# Mutating an antibody Fv against ADP-ribosylation factor-like protein 1

The target is ADP-ribosylation factor-like protein 1, a small GTPase, here from a protostome.

Target sequence: MKVLLVDEYRSVVGGFNTRAGVYSYFKSLFGYREMRILILGLDGAGKTTILYRLQVGEVVTTIPTIGFNVEQVTYKNLTFQVWDLGGQTSIRPYWRCYYSNTDAIIYVVDSSDRDRIGISKEELLAMLKEEELRDAILVILANKQDMKNCMSVAEVHRALGLENLKDRTFQIFKTSAKEGEGLNDSMDWLSNALQSKL

Starting antibody Fv: VH: EVQLVESGGGLVKPGGSLKLSCAASGFDFSRYGMSWVRQSPEKRLEWVAEVYGTRGLKYYPDTLTGRFTISRDNAKNTLYLEMTSLRSEDTAMYYCASYIGYEDYWGQGTLVTVSA VL: DIVMTQSPSSLAVSVGEKVTMSCRSSQSLLIKGKNINLLAWFQQKPGQSPKMLIYWASNRASGVPDRFTGSGSGTDFTLTISSVQAEDLAVYYCKQSLDDETFGGGTKLEIK

Predicted complex (target, then binder):
């Protein structure tokens, strides 16, 4: 089963150039080196909109699994995989087959959802304890900053307990996937961090 | 040091088949994409195929329609190009190549001649 | 498909002379916001495989002498050799990597 990117959606949403999207940028910095990036967060955080805005490839596939679905975009050496965190504890062991060889994690938070920020913290911290994700670069997107009365970046930072993250390369960015804001800055930082990792 | 060594070229009749090999060493082969690039007798360079390591994803130019298959064996650090239904215009020097840390690496090439 | 056009197809110069050759792409190779052009120049000496001289239109690869200079942006690019040496006898190719990689037809440099 697969879902194709529609050209009209890409032209309406904007962001990176069609052929010069994030793939071209990563190609310029990493050549043929394999790069695997996870986009994770609670349902409704805006992960799918971010995936489309990044314009990584022309095909989005949905990989059905027991208890959850993975959305995947792969183009040449670049792979993005997306799924919702949370849910029953019994399905979490199946997530491990997608952690291997992960170079970076993009963790997406709904800045307008104060009710679930604590759950988002718990999921983030649990994920970061996984051995296969020890060396992954972490980018946190405080998304939906276009929403009225949303949490500031500072509030999201504190609510997620990011001051307690030691021995992890990370950065937090304010974004609005709806408005296309902040994604370029976050990808710039991510690519620089990945380059330093070698 | 990175080394790429092609083999398997030769003379073949039109309609025939040939499988090229490229032995790789000096880098973590499974973490990098690999490509085949050919050079015609007129010295034109043409990208022919590329393959990425983890899932074996393969890409070909639109102009090469189903006659060539790239593959890799990460356990043997070897890249392959299987060519079928060969035509005289496939006559070329075939190079394997990769791009590692802002450096390109090419083998010496293996000559494929398609002639009656 | 991005078409790469090089000119001239060949030229001959004496040692010490300045040489310029051009490469034009059918589409812009510039990544907006990064000022990076995905254009590389390759040198192929007789009997050898190609070797990259310039990446990102203007960055010299490791070990490449200062006399080689790449310039240009968007669709128009130039390779300049400020003082040609005998060992520069080669065919020079440009290549784009914005999409499926394509090469120019080459410029053959001969030494008089």
């Amino acid at each position: 089963m697969k879902v194709l990117l529609v050209d009209e959606y890409r032209s309406v949403v904007g962001g990176f150039n069609t052929r010069a999207g994030v793939y071209s940028y990563f190609k310029s910095l990493f050549g043929y080196r394999e790069m695997r990036i996870l986009i994770l967060g609670l349902d409704g955080a805006g992960k799918t909109t971010i995936l489309y805005r990044l314009q990584v490839g022309e095909v989005v596939t949905t990989i059905p699994t027991i208890g959850f679905n993975v959305e995947q975009v792969t183009y040449k050496n670049l792979t993005f995989q997306v799924w919702d965190l949370g849910g029953q504890t019994s399905i979490r062991p199946y997530w491990r087959c997608y952690y291997s060889n992960t170079d970076a994690i993009i963790y997406v938070v709904d800045s307008s959802d104060r009710d679930r920020i604590g759950i988002s913290k718990e999921e983030l911290l649990a994920m970061l304890k996984e051995e296969e994700l020890r060396d992954a670069i972490l980018v946190i997107l405080a998304n939906k900053q276009d929403m009225k009365n949303c949490m500031s970046v500072a509030e999201v930072h504190r609510a997620l307990g990011l001051e307690n993250l030691k021995d992890r390369t990370f950065q937090i960015f304010k974004t609005s996937a709806k408005e296309g804001e902040g994604l370029n800055d976050s990808m710039d930082w991510l690519s620089n961090a990945l380059q330093s990792k070698l | 040091e990175v080394q790429l060594v092609e083999s398997g070229g030769g003379l073949v009749k039109p309609g025939g088949s040939l499988k090229l090999s490229c032995a790789a060493s000096g880098f973590d082969f499974s973490r990098y994409g690999m490509s085949w690039v050919r050079q015609s007798p007129e010295k034109r360079l043409e990208w022919v195929a590329e393959v990425y390591g983890t899932r074996g994803l393969k890409y070909y130019p639109d102009t090469l329609t189903g006659r060539f298959t790239i593959s890799r064996d990460n356990a043997k650090n070897t890249l392959y190009l299987e060519m079928t239904s060969l035509r005289s215009e496939d006559t070329a020097m075939y190079y394997c190549a990769s791009y590692i840390g802002y450096e390109d690496y090419w083998g010496q090439g293996t000559l494929v001649t398609v002639s009656a | 498909d991005i078409v790469m056009t090089q000119s001239p197809s060949s030229l001959a110069v004496s040692v010490g002379e300045k040489v310029t050759m051009s490469c034009r792409s059918s589409q812009s190779l510039l990544i907006k916001g990064k000022n990076i052009n995905l254009l590389a120049w390759f040198q192929q000496k007789p009997g050898q495989s190609p070797k990259m001289l310039i990446y990102w239109a203007s960055n010299r690869a490791s070990g490449v002498p200062d006399r080689f200079t790449g310039s240009g942006s968007g669709t128009d690019f130039t390779l300049t050799i400020s003082s040609v040496q005998a060992e520069d006898l080669a065919v020079y190719y440009c290549k784009q990597s914005l999409d499926d990689e394509t090469f120019g037809g080459g410029t053959k440099l001969e030494i008089k």

Residues are numbered sequentially along each chain, with no antibody numbering scheme. All structures and binding effects here are computed rather than measured, so they may be mistaken.

The site centers on a target helix carrying S24 to F30 and the loop after it, G31 to E34. Nearby lie the K76–N77 turn and a C-terminal helix bearing D188, S191 and N192. The heavy chain covers the loop and the turn, while the light chain lies along the first helix and reaches D188. Each mutant is compared with the template, the best design up to that point.

## Light-chain K34E

The mutation is light-chain K34E, and its predicted effect is a much looser hold on the target. In the template, this CDR-L1 lysine rests against target Y25 and forms a salt bridge with target D188. The mutant yields no reliable pose, so we must reason from the old contacts: glutamate would replace an attractive charge pair with a repulsive one.

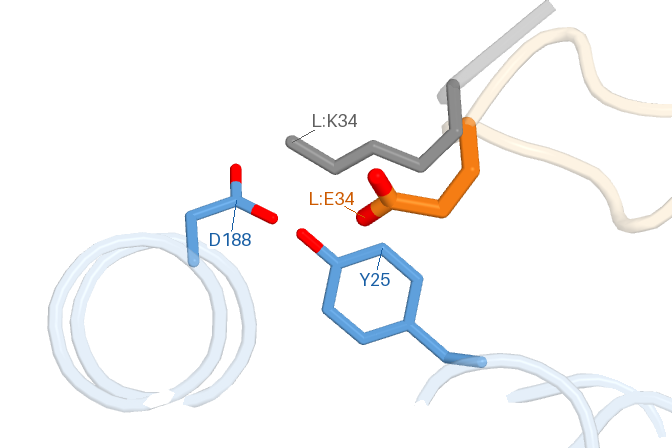
Light-chain K34E, with the mutant laid onto the earlier design's pose near target Y25 and D188 (old side chain gray, new one orange, target residues blue). Dashes in these pictures mark polar contacts in a single prediction; the text follows the consensus of the predictions, so the two can differ.

## Heavy-chain Y52R

With heavy-chain Y52R, the modelled antibody binds far less tightly. The CDR-H2 tyrosine lies against target E34, K76 and N77, bridging the loop and the turn. Arginine might seem a good partner for E34, but the mutant cannot be placed with confidence. Losing the broad, rigid ring is a plausible cause, perhaps worsened by a positive charge beside target K76.

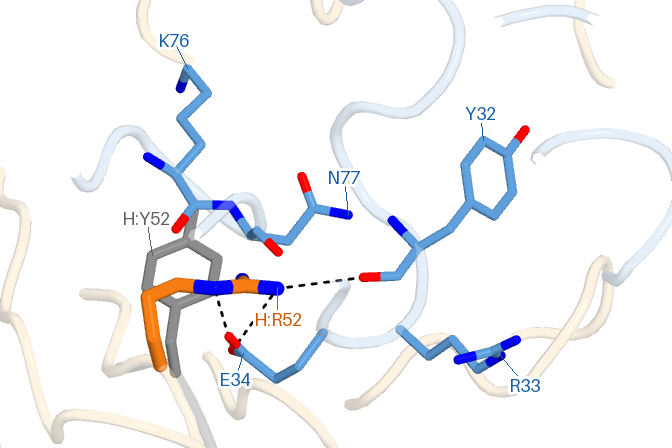
Heavy-chain Y52R beside target Y32, R33, E34, K76 and N77.

## Light-chain K34I

The predicted grip of the light-chain K34I mutant loosens sharply, and again no dependable pose emerges. Isoleucine could in principle offer target Y25 a nonpolar surface, but it cannot pair with target D188. Since a neutral replacement also fares badly, repulsion alone is unlikely to explain K34E. The lysine's own charge and reach seem to matter.

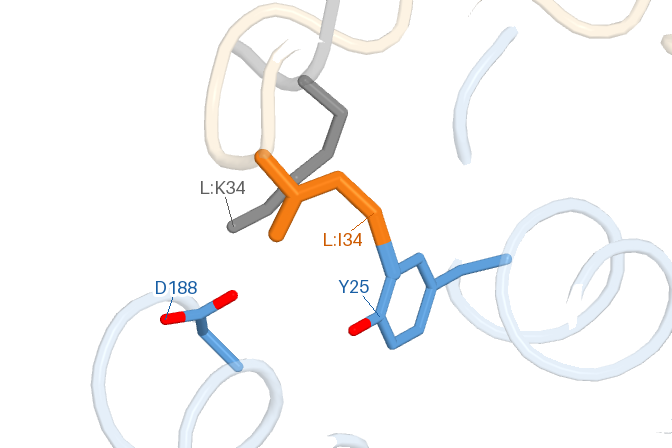
Light-chain K34I beside target Y25 and D188.

## Heavy-chain Y52L/Y59F

Heavy-chain Y52L/Y59F is computed to bind much more weakly than the template. Leucine removes the ring at position 52. Phenylalanine removes the hydroxyl of Y59, a residue that leans on target Y75 and K76 and hydrogen-bonds to the K76 backbone. With no trustworthy pose we cannot divide the blame, although the result fits a need for the ring at 52.

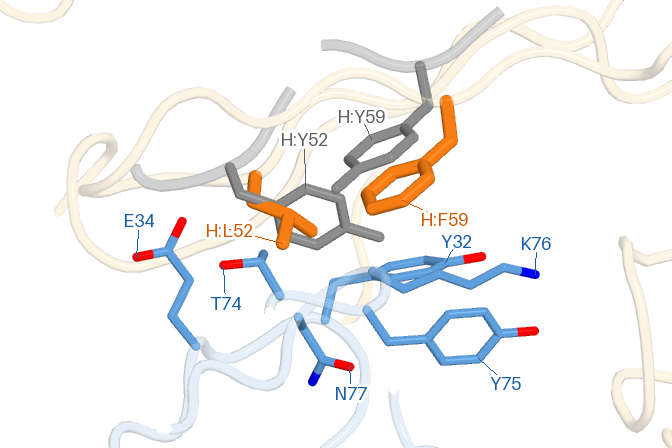
Heavy-chain Y52L/Y59F among target Y32, E34, T74, Y75, K76 and N77.

## Heavy-chain Y59W/S98L

Heavy-chain Y59W/S98L is predicted to be highly detrimental to binding. Tryptophan is bulkier than Y59 and lacks its hydroxyl for the target K76 backbone. Heavy-chain S98, in CDR-H3, only grazes target Y32, but slight contact need not mean there is room for leucine. The mutant's placement is uncertain, and either mutation could be responsible.

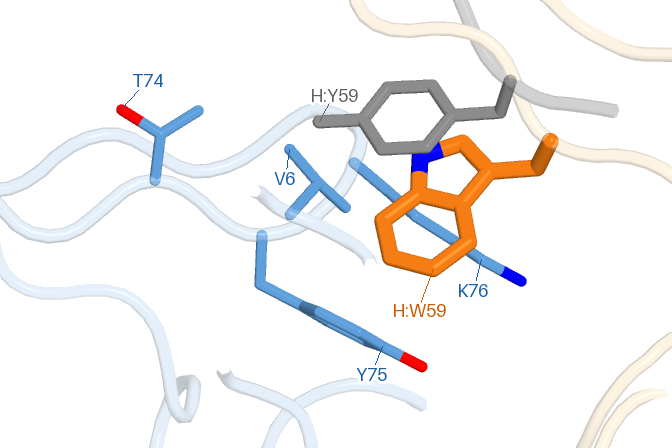
Heavy-chain Y59W near target V6, T74, Y75 and K76.

## Heavy-chain T54S/light-chain G33A

The mutations are heavy-chain T54S/light-chain G33A, and the predicted effect is a tighter hold. T54 only brushes target E34, whereas S54 hydrogen-bonds to it, perhaps because the hydroxyl turns more freely without a neighboring methyl. Light-chain position 33 makes no consistent target contact before or after, but the adjacent K34 gains a hydrogen bond to target N192. Alanine may steady that loop, so either mutation could contribute. This mutant becomes the template.

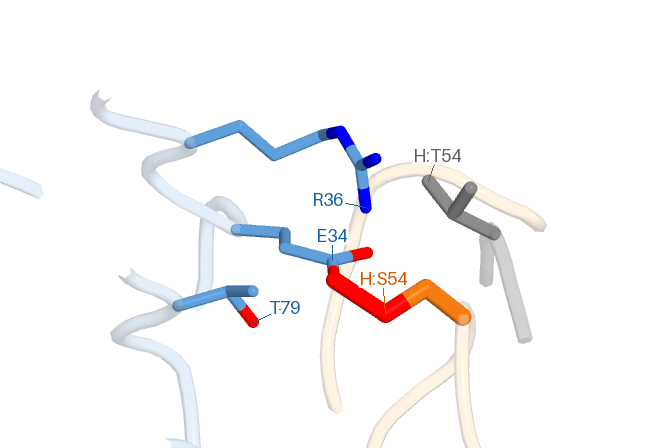
Heavy-chain T54S near target E34, R36 and T79.

## Heavy-chain G33S/light-chain S97G

With heavy-chain G33S/light-chain S97G, the antibody is expected to bind far less tightly. Heavy-chain G33 makes a backbone-to-backbone hydrogen bond with target Y32, a close approach that any side chain might obstruct. Light-chain S97 has only marginal contact with target S24, though glycine there could make CDR-L3 more flexible. No credible pose is available to distinguish these ideas.

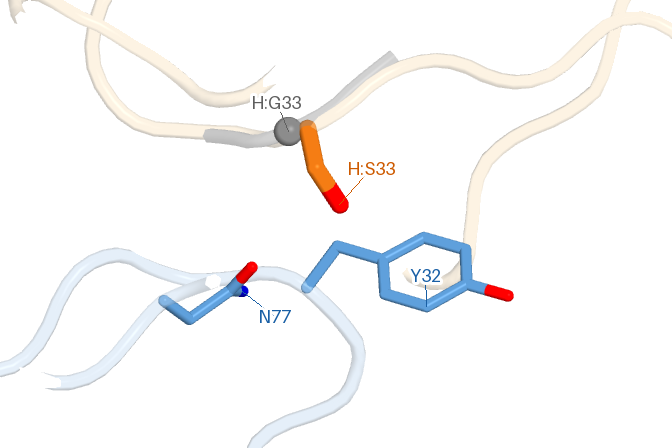
Heavy-chain G33S near target Y32 and N77.

## Heavy-chain R31I/S98R

The modelled grip of heavy-chain R31I/S98R loosens greatly, leaving no reliable pose. Although R31 sits near the like-charged target R33, it forms a salt bridge with target D103, packs against and hydrogen-bonds to N101, and pairs its backbone with that of E34. Isoleucine cannot supply the polar side-chain contacts. Arginine at 98 may also crowd the space near target Y32, as leucine might have, but neither is tested alone.

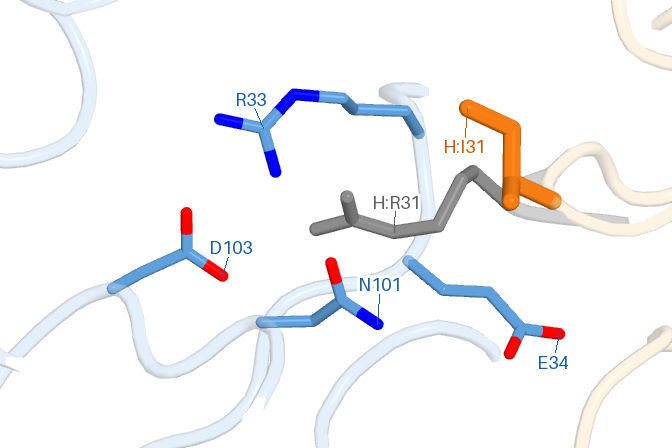
Heavy-chain R31I beside target R33, E34, N101 and D103.

## Light-chain S28Q/K34G

Light-chain S28Q/K34G is computed to bind more weakly than the template. Neither residue at light-chain 28 has a lasting target contact. K34, by now, hydrogen-bonds to target Y25, S191 and N192, besides packing against Y25 and pairing with D188. Glycine offers only a backbone hydrogen bond to D188. Given the earlier single mutants, losing the lysine is the likelier cause.

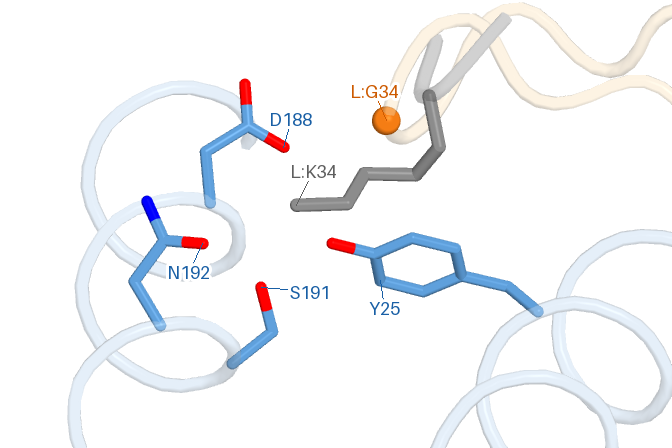
Light-chain K34G beside target Y25, D188, S191 and N192.

## Heavy-chain L57N

Heavy-chain L57N is predicted to benefit binding. Leucine simply rests on target T74. Asparagine keeps that contact and adds a hydrogen bond to the target K76 backbone, while heavy-chain Y52 gains packing against target Y32. An amide probably suits this spot because it is about the size of leucine yet can satisfy an exposed backbone group. The mutation joins the template.

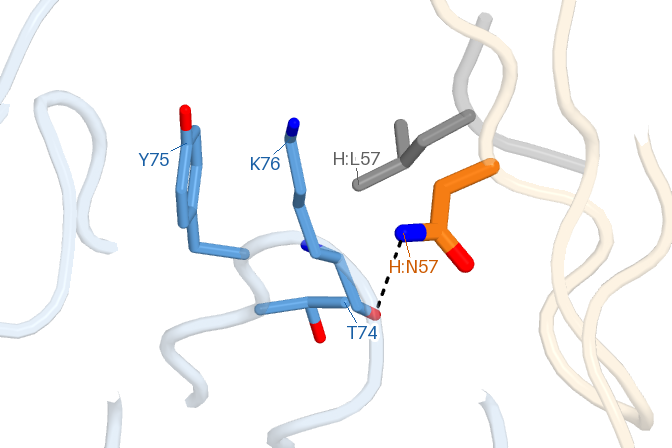
Heavy-chain L57N beside target T74, Y75 and K76.

## Heavy-chain G53S

The mutation is heavy-chain G53S, and the computed hold on the target tightens. In the current template, G53 scarcely meets target E34, while S53 hydrogen-bonds to it through the backbone, as the starting glycine did. Heavy-chain S54 also gains a hydrogen bond to target T79, and heavy-chain Y102 reaches target L198. Because the restored bond uses the backbone, serine may help by favoring a suitable CDR-H2 shape. It is carried forward.

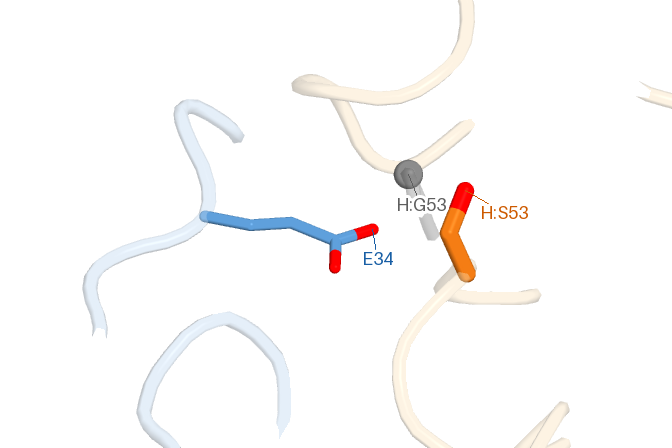
Heavy-chain G53S next to target E34.

## Heavy-chain Y99L

With heavy-chain Y99L, the modelled antibody binds less tightly. Like the tyrosine, leucine packs against target G31 and Y32 and pairs its backbone with the latter, but it misses target F30. Heavy-chain Y102 loses target F30 and L198 while gaining a hydrogen bond to the L29 backbone, and some light-chain contacts shift. The larger ring may help seat CDR-H3, so the template keeps Y99.

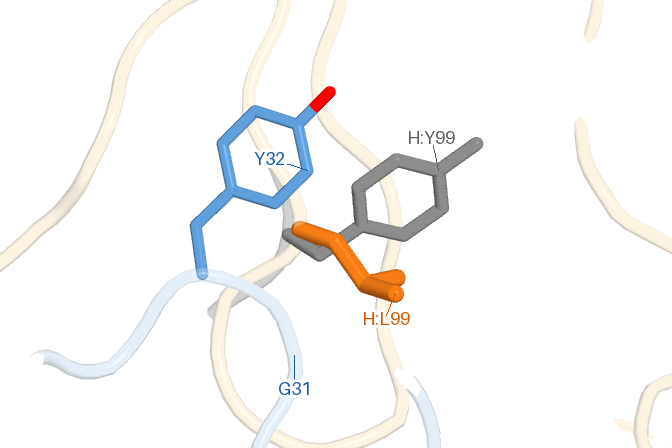
Heavy-chain Y99L near target G31 and Y32, with the old binder laid onto the new pose.

## Heavy-chain G33L/Y102L

The predicted grip of heavy-chain G33L/Y102L loosens drastically. L33 touches target G31 but loses glycine's backbone bond to target Y32, and heavy-chain S35 and E50 lose their hydrogen bonds to that tyrosine too. L102 keeps target L198 and trades F30 for Y32. New light-chain packing on target S28 does not appear to compensate. A side chain at 33 may disturb the fit around target Y32, consistent with the G33S pair, but Y102L could share the blame.

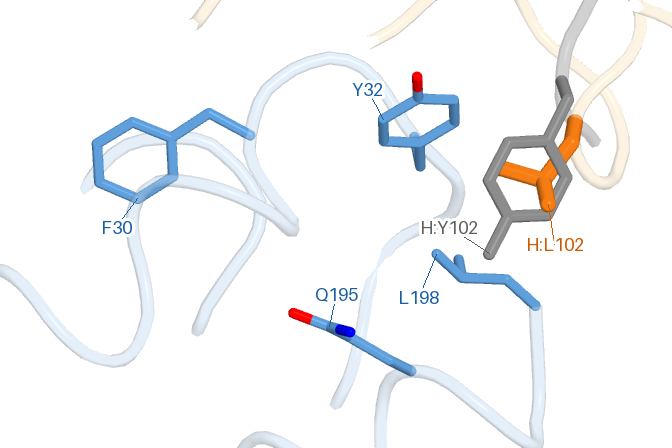
Heavy-chain Y102L among target F30, Y32, Q195 and L198.

## Light-chain I31V/L38N

Light-chain I31V/L38N is computed to bind more tightly than the template. Valine preserves isoleucine's packing on target S24. L38 only skims target K27 and S28, whereas N38 packs against S28 and hydrogen-bonds to it. Elsewhere, packing is gained on target L29, Y32 and Y75, while heavy-chain Y99 and Y102 leave F30 and heavy-chain R31 loses its hydrogen bond to N101. Matching an amide to a serine is an appealing explanation, but valine's share is unknown. Both mutations are kept.

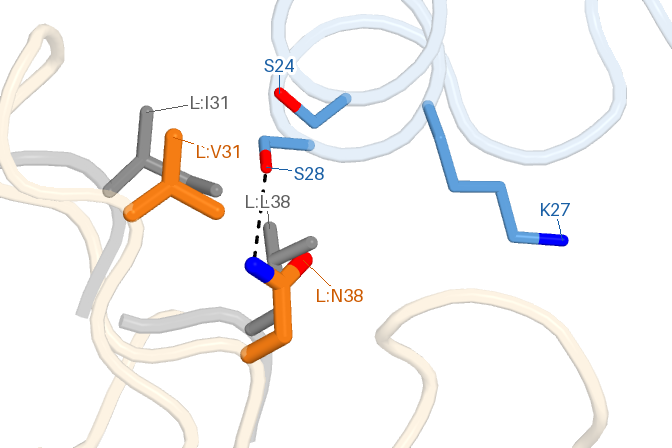
Light-chain I31V/L38N beside target S24, K27 and S28.

## The final design

That last mutant is the best overall and is predicted to bind far better than the start, with a confidently modelled interface. It carries heavy-chain G53S/T54S/L57N and light-chain I31V/G33A/L38N.

Final sequence: VH: EVQLVESGGGLVKPGGSLKLSCAASGFDFSRYGMSWVRQSPEKRLEWVAEVYSSRGNKYYPDTLTGRFTISRDNAKNTLYLEMTSLRSEDTAMYYCASYIGYEDYWGQGTLVTVSA VL: DIVMTQSPSSLAVSVGEKVTMSCRSSQSLLVKAKNINNLAWFQQKPGQSPKMLIYWASNRASGVPDRFTGSGSGTDFTLTISSVQAEDLAVYYCKQSLDDETFGGGTKLEIK

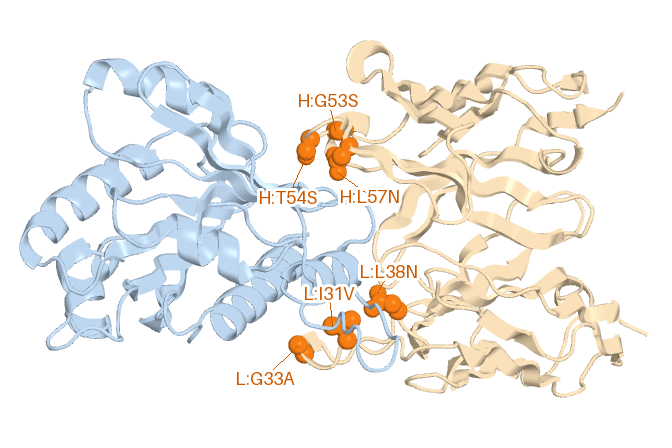
The final complex, with the target pale blue, the binder pale orange and side chains that differ from the start as orange spheres.

## What this target wants from a binder

The predictions favor keeping lysine at light-chain 34, facing target D188 and Y25, and tyrosines at heavy-chain 52 and 99, against the K76 turn and the Y32 loop. In the models, heavy-chain S35 and E50 hydrogen-bond to target Y32, while heavy-chain E50 and light-chain D99 and D100 surround target K76 with negative charge. Heavy-chain R31, G33, S98 and Y59 also look worth preserving, though that evidence comes only from paired mutations.

The predicted gains involve modestly sized polar side chains: serines at heavy-chain 53 and 54 near target E34, and asparagines at heavy-chain 57 and light-chain 38, near target T74 and S28. The N57 contacts do not persist in the final model, so its role is less clear. The predictions argue against removing the charge opposite target D188, replacing the tyrosine rings at heavy-chain 52 and 99, or adding bulk around target Y32.